An antibody Fv against a DUF4258 protein

A loop phenylalanine, touched by both chains of the starting Fv, marked this site on a DUF4258 domain-containing protein from the Microgenomates group. Beside it lay a hydrophobic patch and a run of glutamates. Every structure and binding outcome here was computed, not measured.

Target: MKKIVYTKHAEGKLERLRRVGSKVSKNLVAETVFEPENIDFEIDYPKIIASRPLDKLHILRVVFRYEDDKIIIVTLYPARKGRYYESKKN

Starting Fv: VH: QVQLVQSGAEVKKPGASVKVSCKASGYTFTYYAIHWVRQAPGQGLEWMGYISSSGDYTKYHQNFKDRVTMTRDTSISTAYMELSRLRSDDTAVYYCARVQTRFPFGKAFGYWGQGTTVTVSS VL: DIVMSQSPSSLSASVGDRVTITCKSSQSISISYGKKNFLAWYQQKPGKSPKLLIYWASTLESGVPDRFSGSGSGTDFTLTISSLQPEDFATYYCQQNYRGYTFGQGTKLEIK

A model of the two together, with the target as the first chain:
Amino acid sequence: MKKIVYTKHAEGKLERLRRVGSKVSKNLVAETVFEPENIDFEIDYPKIIASRPLDKLHILRVVFRYEDDKIIIVTLYPARKGRYYESKKN
Amino acid sequence: QVQLVQSGAEVKKPGASVKVSCKASGYTFTYYAIHWVRQAPGQGLEWMGYISSSGDYTKYHQNFKDRVTMTRDTSISTAYMELSRLRSDDTAVYYCARVQTRFPFGKAFGYWGQGTTVTVSS
Amino acid sequence: DIVMSQSPSSLSASVGDRVTITCKSSQSISISYGKKNFLAWYQQKPGKSPKLLIYWASTLESGVPDRFSGSGSGTDFTLTISSLQPEDFATYYCQQNYRGYTFGQGTKLEIK
């Protein structure tokens, strides 16, 4: 129903990550947006930050916003586990 | 027209394993995770975990983490939940479920399988 | 886990009665962004799978009669049936979907 659209910045982030052998893909970004393990509506309001495990040491963070019938991926980045959320600490 | 059709009832001995299937139709299978929820006789609903839409990620509730495996086969639009080292208190109806919408807000279970009764008895 | 506590655990009521069921969470399941409450209500009849009634605490699922309504925010939520019908005999569950997925223990509604 809602279409995912990437900014030029987000596309650049994906390409850079691909070149260094990261497992980040558009599929993983979509899963992170639609099936987040953690979601933050406040820290970067009105943008939303969704997070999901990427590997043993990292999570993927995806920053997005809504625009009518679209989900706009503004940026994305891996981060170390425990910096932003933990299943047992929050 | 979304449907989740589960495999039939199972009777198992303690120590065995059970694998329940959930065949999806009426939607794009790869757009949604499949959740598993169980209900012991006369008891409430207990969320067990889910397998992500791609099948590359699973999240299990800690009560089941050591004994449950969730998989999916995109070629036949079917998800599976396998519970090992069964004990009598695993006797329950096991449901697969899907959220009503793909949107992150409103992740309620709008679609449920008919349930699979698993009986564990000596 | 966020613990969900329902009350009462059971109740009896007559057709036409107004029925209220409450659900409390061990921590807030509300956010200020869009004033969202991550709370759902389900109806389950004997031998059947659960049926979604309400999501976002107060939004009625398509096809659900408007005698069902939900309200509340933060940690305190209610399901109301404004005029009880014979087909409303069931067990009702609340569920949080803010962090993980946890259900209340259920409220069994019996028709007198």
């Amino acid at each position: 129903m809602k279409k995912i659209v990437y900014t030029k910045h987000a596309e650049g982030k994906l390409e850079r990550l691909r070149r260094v052998g990261s497992k980040v893909s558009k599929n993983l970004v979509a899963e992170t947006v639609f099936e987040p393990e953690n979601i933050d509506f406040e820290i970067d309001y009105p943008k939303i930050i969704a997070s999901r495990p990427l590997d043993k040491l990292h999570i993927l963070r995806v920053v997005f916003r809504y625009e009518d019938d679209k989900i706009i991926i503004v940026t994305l980045y891996p981060a170390r586990k425990g910096r932003y959320y933990e299943s047992k600490k929050n | 027209q979304v449907q989740l059709v589960q495999s039939g009832a199972e009777v198992k001995k303690p120590g065995a394993s059970v694998k329940v299937s959930c065949k999806a139709s009426g939607y794009t299978f790869t757009y949604y995770a499949i959740h598993w929820v169980r209900q012991a006789p006369g008891q409430g609903l207990e969320w067990m975990g889910y397998i992500s839409s791609s099948g590359d990620y699973t999240k299990y509730h800690q009560n089941f983490k050591d004994r449950v495996t969730m998989t999916r086969d995109t070629s036949i639009s079917t998800a599976y939940m396998e519970l090992s080292r069964l004990r009598s208190d695993d006797t329950a109806v096991y449901y697969c479920a899907r959220v009503q919408t793909r949107f992150p807000f409103g992740k309620a279970f709008g679609y449920w399988g008919q349930g699979t009764t698993v009986t564990v008895s000596s | 886990d966020i613990v969900m506590s329902q009350s009462p655990s059971s109740l009896s009521a007559s057709v036409g009665d107004r029925v209220t069921i409450t659900c409390k969470s061990s921590q807030s399941i509300s956010i200020s962004y869009g004033k969202k409450n991550f709370l759902a209500w389900y109806q389950q009849k004997p031998g059947k799978s659960p049926k979604l009634l309400i999501y976002w605490a107060s939004t009625l699922e398509s096809g659900v009669p408007d005698r069902f309504s939900g309200s509340g925010s933060g940690t305190d939520f209610t399901l109301t049936i404004s005029s009880l019908q014979p087909e409303d005999f069931a067990t009702y569950y609340c569920q949080q979907n803010y962090r993980g997925y946890t259900f209340g223990q259920g409220t069994k509604l019996e028709i007198k």

Numbering is sequential along each chain. Binder residues carry HC (heavy chain) or LC (light chain), and unlabelled residues, including that phenylalanine, Phe41, are the target's.

Trial 1 paired HC p.Tyr31Phe with LC p.Tyr33Phe. HC Tyr31 had grazed Glu35, while LC Tyr33, in CDR-L1, lay against Phe41, Tyr45, Pro46 and Ile48 and hydrogen-bonded to the Pro46 backbone. In silico, affinity fell far below that of the start. No reliable pose emerged. Losing the backbone bond may have mattered, but both hydroxyls went together.

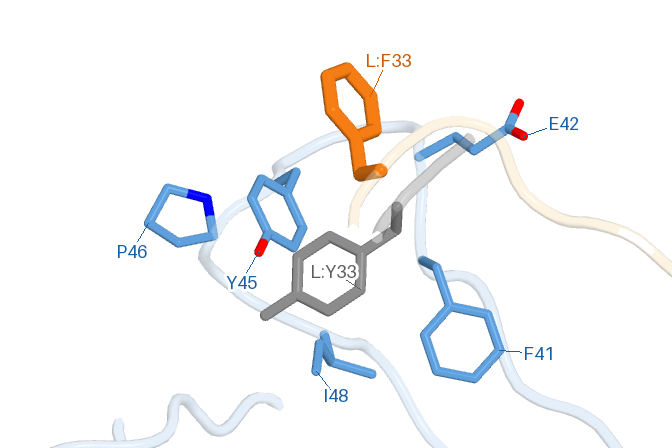
LC p.Tyr33Phe is shown with the old side chain gray, the new one orange, and target Phe41, Tyr45, Pro46 and Ile48 blue. Throughout, dashed lines are the polar contacts of just the one model drawn; the discussion ignores those that don't recur across predictions.

Trial 2 made HC p.Lys59Ile and HC p.Lys107Thr. The first lysine, in CDR-H2, had formed a salt bridge with Glu37, and the second, in CDR-H3, a hydrogen bond to the Phe34 backbone. With these replacements, the binder was predicted to underperform the start badly. Its placement was uncertain, though removing positive charge plausibly suited this acidic surface poorly.

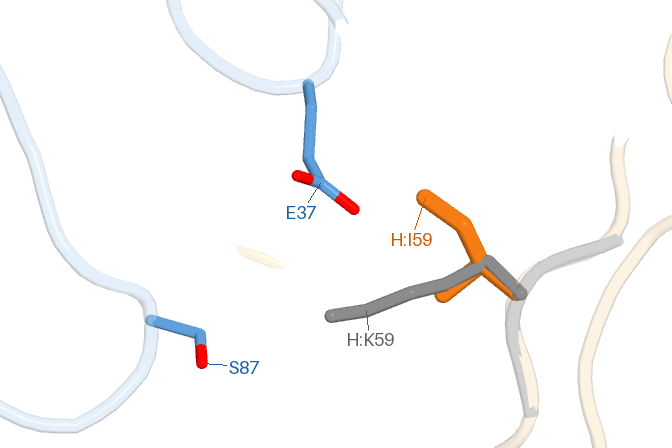
HC p.Lys59Ile is overlaid on the earlier pose near Glu37.

Trial 3 combined HC p.Tyr50His and HC p.Ser54Tyr in CDR-H2, where the tyrosine had brushed Glu35 and the serine held Glu31 through backbone and hydroxyl. The variant was expected to bind far less avidly than the start. It had no dependable pose, and I suspect a bulky ring could not reproduce the serine's close hydrogen bonding.

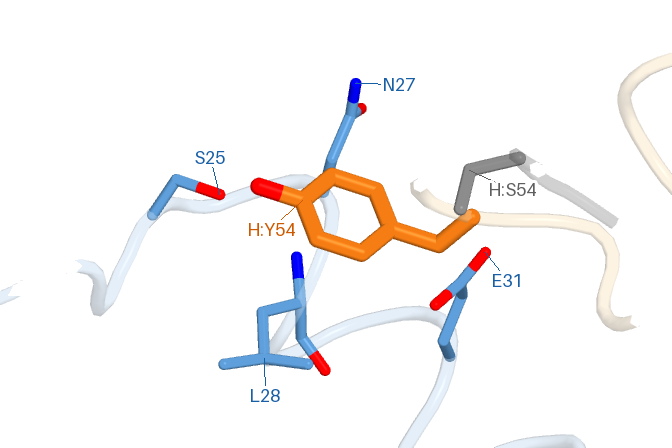
HC p.Ser54Tyr is overlaid on the earlier pose near Asn27 and Glu31.

Trial 4 brought HC p.Ser52Asn, HC p.Tyr57Asp and HC p.Arg102Trp. The serine had bonded to Glu31, the tyrosine bonded to Edge-strand residue Glu37 while leaning on Arg52 and Pro53, and the CDR-H3 arginine rested on Phe34. Computed affinity declined steeply from the start. The complex was poorly defined, but an aspartate near Glu37 could have been repelled.

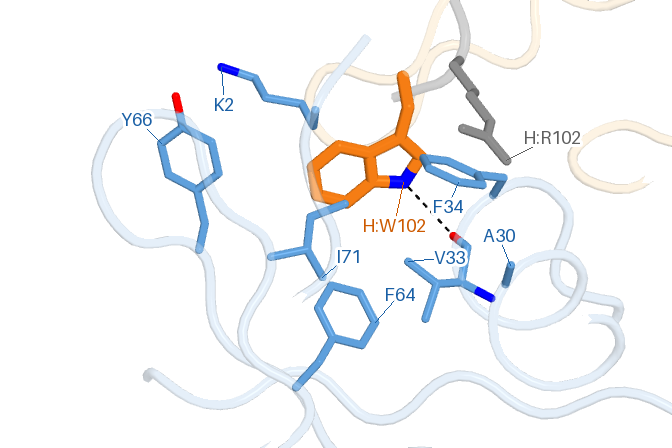
HC p.Arg102Trp is shown with Val33, Phe34 and Tyr66.

Trial 5 tested HC p.Arg102Leu, HC p.Phe105Val and LC p.Arg99Tyr. HC Arg102 had met Phe34, HC Phe105 spanned Phe41, Ile48 and Tyr66, and LC Arg99, in CDR-L3, skimmed Asn38. This binder was predicted to trail the start by a wide margin. No convincing pose resulted; valine may have been too short to span the hydrophobic patch.

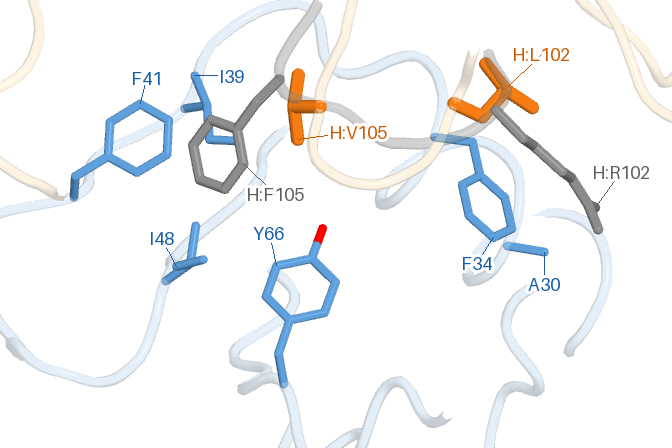
HC p.Phe105Val and HC p.Arg102Leu are overlaid on the earlier pose near Phe34, Phe41 and Tyr66.

Trial 6 placed HC p.Ser54Thr at the Glu31 contact and HC p.Phe105His against Phe41, Ile48 and Tyr66. The variant was expected to bind less avidly than the start. Threonine kept the hydrogen bonds and added packing against Asn27 and Glu31, whereas histidine retained only Phe41. That made the smaller, more polar ring the likelier cause.

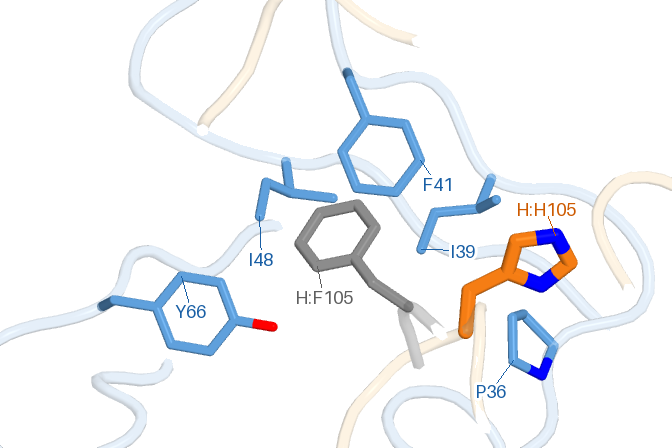
HC p.Phe105His is shown with Phe41, Ile48 and Tyr66.

Trial 7 joined HC p.Ser53Pro, HC p.Tyr57Ser and LC p.Tyr33Phe. The serine had hydrogen-bonded to Glu31 and Glu35, and the tyrosines to Glu37 and the Pro46 backbone, respectively. In silico, affinity dropped far below the start, with no trustworthy pose. Proline offers neither a hydroxyl nor a backbone NH, so it probably could not hold the glutamates, though the other replacements could also have cost bonds.

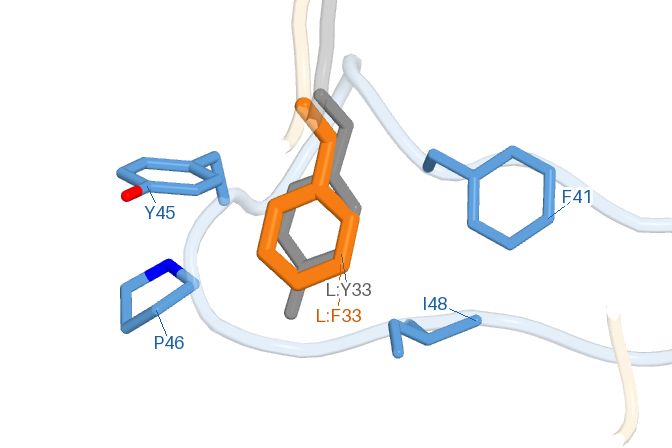
LC p.Tyr33Phe is shown with Phe41, Tyr45 and Pro46.

Trial 8 paired HC p.Arg102Trp, at the Phe34 contact, with HC p.Phe105Val, facing Phe41, Ile48 and Tyr66. With both included, the binder was predicted to fall far short of the start, which remained the best design so far. The variant could not be placed securely, and extra bulk at one position apparently did not make up for its loss at the other.

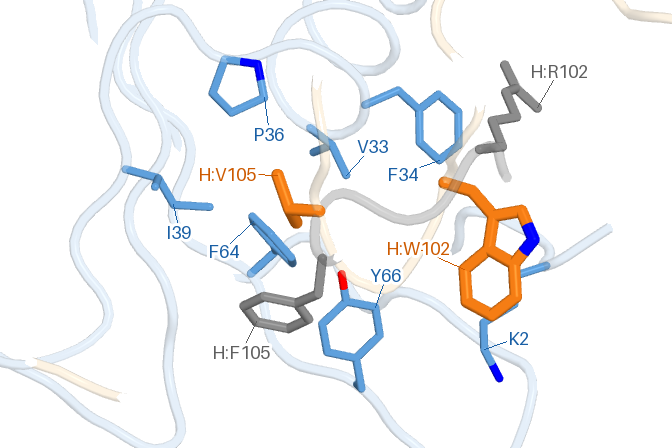
HC p.Phe105Val and HC p.Arg102Trp are shown with Phe34, Ile39 and Tyr66.

Trial 9 made HC p.Thr101Glu in CDR-H3 and LC p.Gly34Tyr in CDR-L1, where neither original residue had a lasting target contact. The variant was expected to bind far more avidly than the start, and both replacements were carried forward. LC Tyr34 lay against Phe41, Pro46 and Ile48 and bonded to the Pro46 backbone, while HC Glu101 just reached Lys2. The pose shifted, bringing HC Tyr50 to Glu37 and HC Phe103 to Pro36 and Ile39, while some contacts lapsed, including the HC Lys107 bond. An aromatic ring covering hydrophobic surface seemed the main gain, although it was never tested alone.

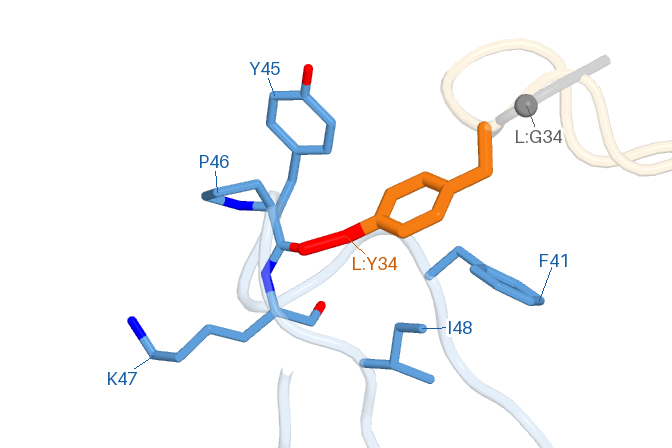
LC p.Gly34Tyr is shown with Phe41, Pro46 and Ile48.

Trial 10 introduced HC p.Glu101Asp and LC p.Arg99Ser at residues that had lightly touched Lys2 and Asn38, respectively. Computed affinity was on par with the best design so far, and neither replacement was kept. Aspartate grazed Met1, serine found no steady partner, and the pose shifted, trading bonds to Glu37 for others between HC Tyr50 and the target backbone. Such marginal side chains may have had little to lose.

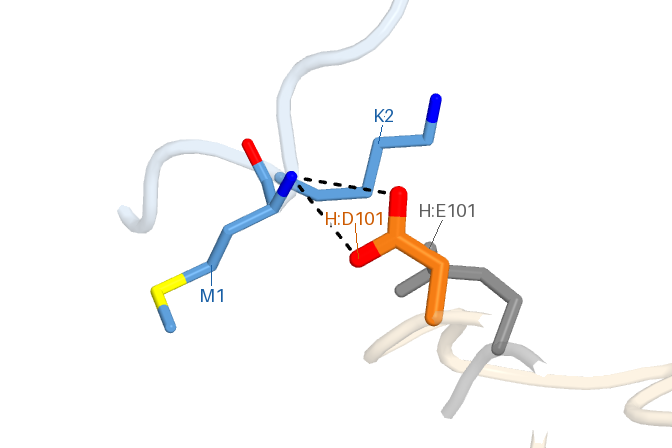
HC p.Glu101Asp is shown with Met1 and Lys2.

Trial 11 combined HC p.Tyr31Phe, in CDR-H1 and now against Met1, with LC p.Arg99Glu, at the fringe near Asn38. This binder was predicted to underperform the best design so far severely. It gave no reliable pose, and the modest old contacts did not explain the loss. Added negative charge near an acidic target was one possibility, the missing hydroxyl another.

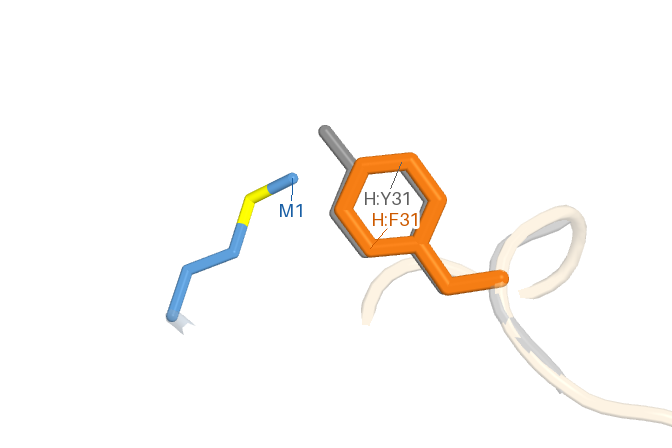
HC p.Tyr31Phe is overlaid on the earlier pose near Met1.

Trial 12 tested HC p.Phe103Asn and LC p.Ser32Ile. The CDR-H3 phenylalanine had covered Pro36, Ile39, Phe41 and Phe64, while the CDR-L1 serine had no stable contact. The variant was expected to bind more avidly than the best design so far, and both replacements were kept. Asparagine only brushed Lys2 and Phe34, and isoleucine remained unengaged. Elsewhere HC Pro104 exchanged Tyr66 for Phe34, and HC Asp56 gained a salt bridge to Arg52 while approaching the like charge of Glu31. The loops may have settled differently, but the contacts gave no clear explanation.

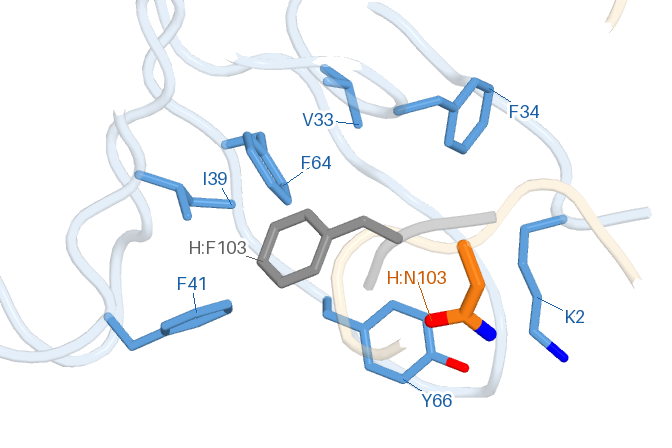
HC p.Phe103Asn is shown with Lys2, Phe34, Ile39 and Phe64.

Trial 13 brought HC p.Ser53Lys, LC p.Tyr33Trp and LC p.Tyr34Trp. The serine had held Glu31 and Glu35, both tyrosines met Tyr45, and LC Tyr34 also engaged Ile48 and the Pro46 backbone. In silico, affinity declined sharply relative to the best design so far, and the pose was unresolved. Lysine may have fitted poorly despite its complementary charge, or the tryptophans may have crowded CDR-L1.

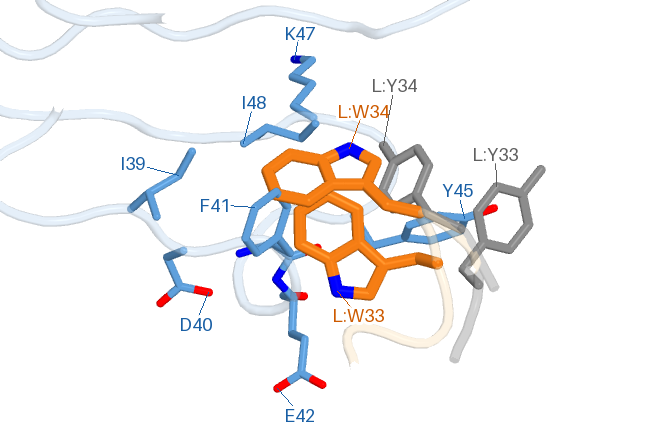
LC p.Tyr34Trp and LC p.Tyr33Trp are overlaid on the earlier pose near Phe41, Tyr45 and Ile48.

Trial 14 put HC p.Ser53Asn at the same glutamate contact and HC p.Phe105Arg against Phe41, Ile48 and Tyr66. With these included, the binder was predicted to lag far behind the best design so far. No credible pose emerged. Burying a charge among hydrophobic residues was probably costly, and asparagine may have upset the serine's hydrogen-bond geometry.

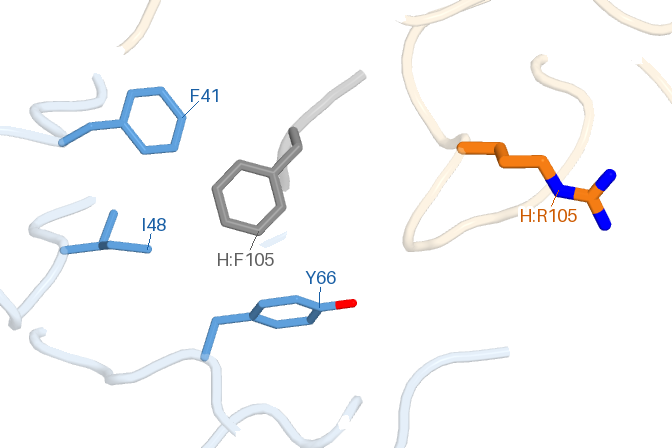
HC p.Phe105Arg is overlaid on the earlier pose near Phe41, Ile48 and Tyr66.

Trial 15 made HC p.Tyr50Asn, HC p.Arg102Ala and LC p.Tyr98Phe. HC Tyr50 had skimmed Glu35 and Pro36, HC Arg102 rested on Met1 and Phe34, and LC Tyr98, in CDR-L3, met Phe41. The variant was expected to bind much less avidly than the best design so far. Alanine kept only Phe34, the other new residues disengaged, and the salt bridge to Arg52 disappeared. The loss probably reflected packing thinned in several places.

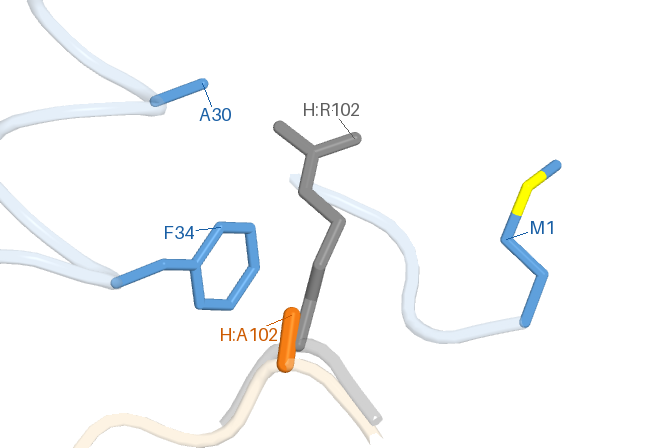
HC p.Arg102Ala is shown with Met1 and Phe34.

Trial 16 combined HC p.Ser54Arg, HC p.Lys59Thr and HC p.Phe105Val. The serine had bonded to Glu31, the lysine now merely grazed Lys88 and Asn90, and the phenylalanine covered Phe41, Ile48 and Tyr66. Computed affinity fell far below the best design so far. Arginine formed a salt bridge with Glu31 in place of the serine's hydrogen bonds, threonine made no lasting contact, and valine lost Ile48. The new charge pair apparently could not offset those losses.

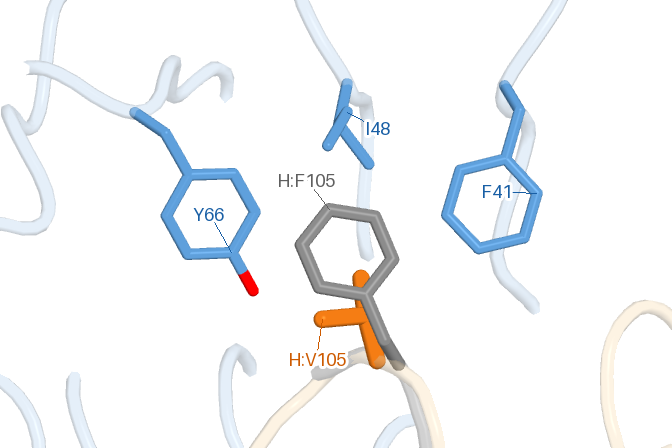
HC p.Phe105Val is shown with Phe41, Ile48 and Tyr66.

Trial 17 tested HC p.Asp56Ser, HC p.Ala108Gly and LC p.Ile31Val. The CDR-H2 aspartate had paired with Arg52 close to Glu31, the CDR-H3 alanine had no steady contact, and the CDR-L1 isoleucine touched Phe41. This binder was predicted to outbind the best design so far, and all three replacements were kept. Serine hydrogen-bonded to Arg52, valine retained Phe41, glycine stayed unengaged, and HC Glu101 gained a bond to the Met1 backbone. Relieving repulsion from Glu31 while still holding Arg52 was a plausible reason, though no variant isolated it.

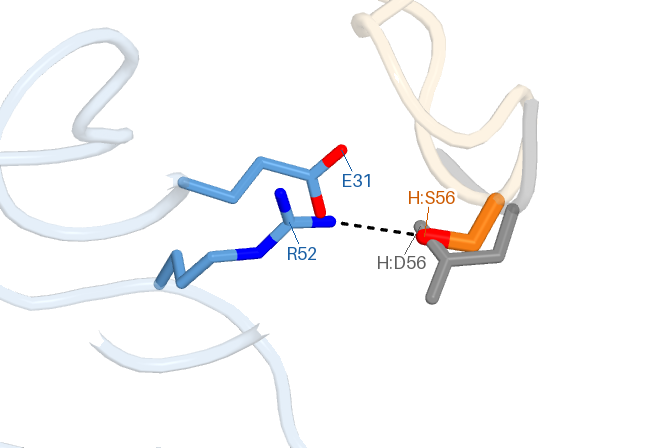
HC p.Asp56Ser is shown with Glu31 and Arg52.

That design was the best overall, with predicted binding far better than the start. It carried HC p.Asp56Ser, HC p.Thr101Glu, HC p.Phe103Asn, HC p.Ala108Gly, LC p.Ile31Val, LC p.Ser32Ile and LC p.Gly34Tyr.

Final Fv: VH: QVQLVQSGAEVKKPGASVKVSCKASGYTFTYYAIHWVRQAPGQGLEWMGYISSSGSYTKYHQNFKDRVTMTRDTSISTAYMELSRLRSDDTAVYYCARVQERNPFGKGFGYWGQGTTVTVSS VL: DIVMSQSPSSLSASVGDRVTITCKSSQSISVIYYKKNFLAWYQQKPGKSPKLLIYWASTLESGVPDRFSGSGSGTDFTLTISSLQPEDFATYYCQQNYRGYTFGQGTKLEIK

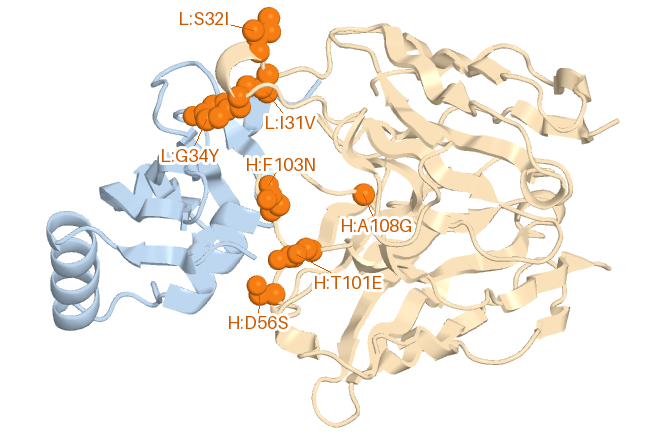
The final complex is shown with the target pale blue, the binder pale orange, and side chains that differ from the start as orange spheres.

The predictions favored small hydrogen-bonding residues opposite the glutamates: HC Ser52, HC Ser53 and HC Ser54 around Glu31, with HC Ser53 and the HC Ala33 backbone holding Glu35. Beside them, neutral HC Ser56 met Arg52, and HC Tyr57 supplied a hydroxyl for Glu37 and a ring for Arg52 and Pro53.

Over the hydrophobic patch they favored rings: HC Pro104 on Phe34, Phe64, Tyr66 and Ile71, HC Phe105 across Phe41, Ile48 and Tyr66, LC Tyr33 on Tyr45, and LC Tyr34 reaching the Pro46 backbone. LC Val31, LC Phe38 and LC Tyr98 completed the packing around Phe41, while polar HC Asn103 bonded to Tyr66. Since replacements always came in groups, the cautions are inferences: avoid enlarging the serines around Glu31, shrinking HC Phe105 or making it polar, stripping hydroxyls from interface tyrosines, and placing acids beside the target's glutamates.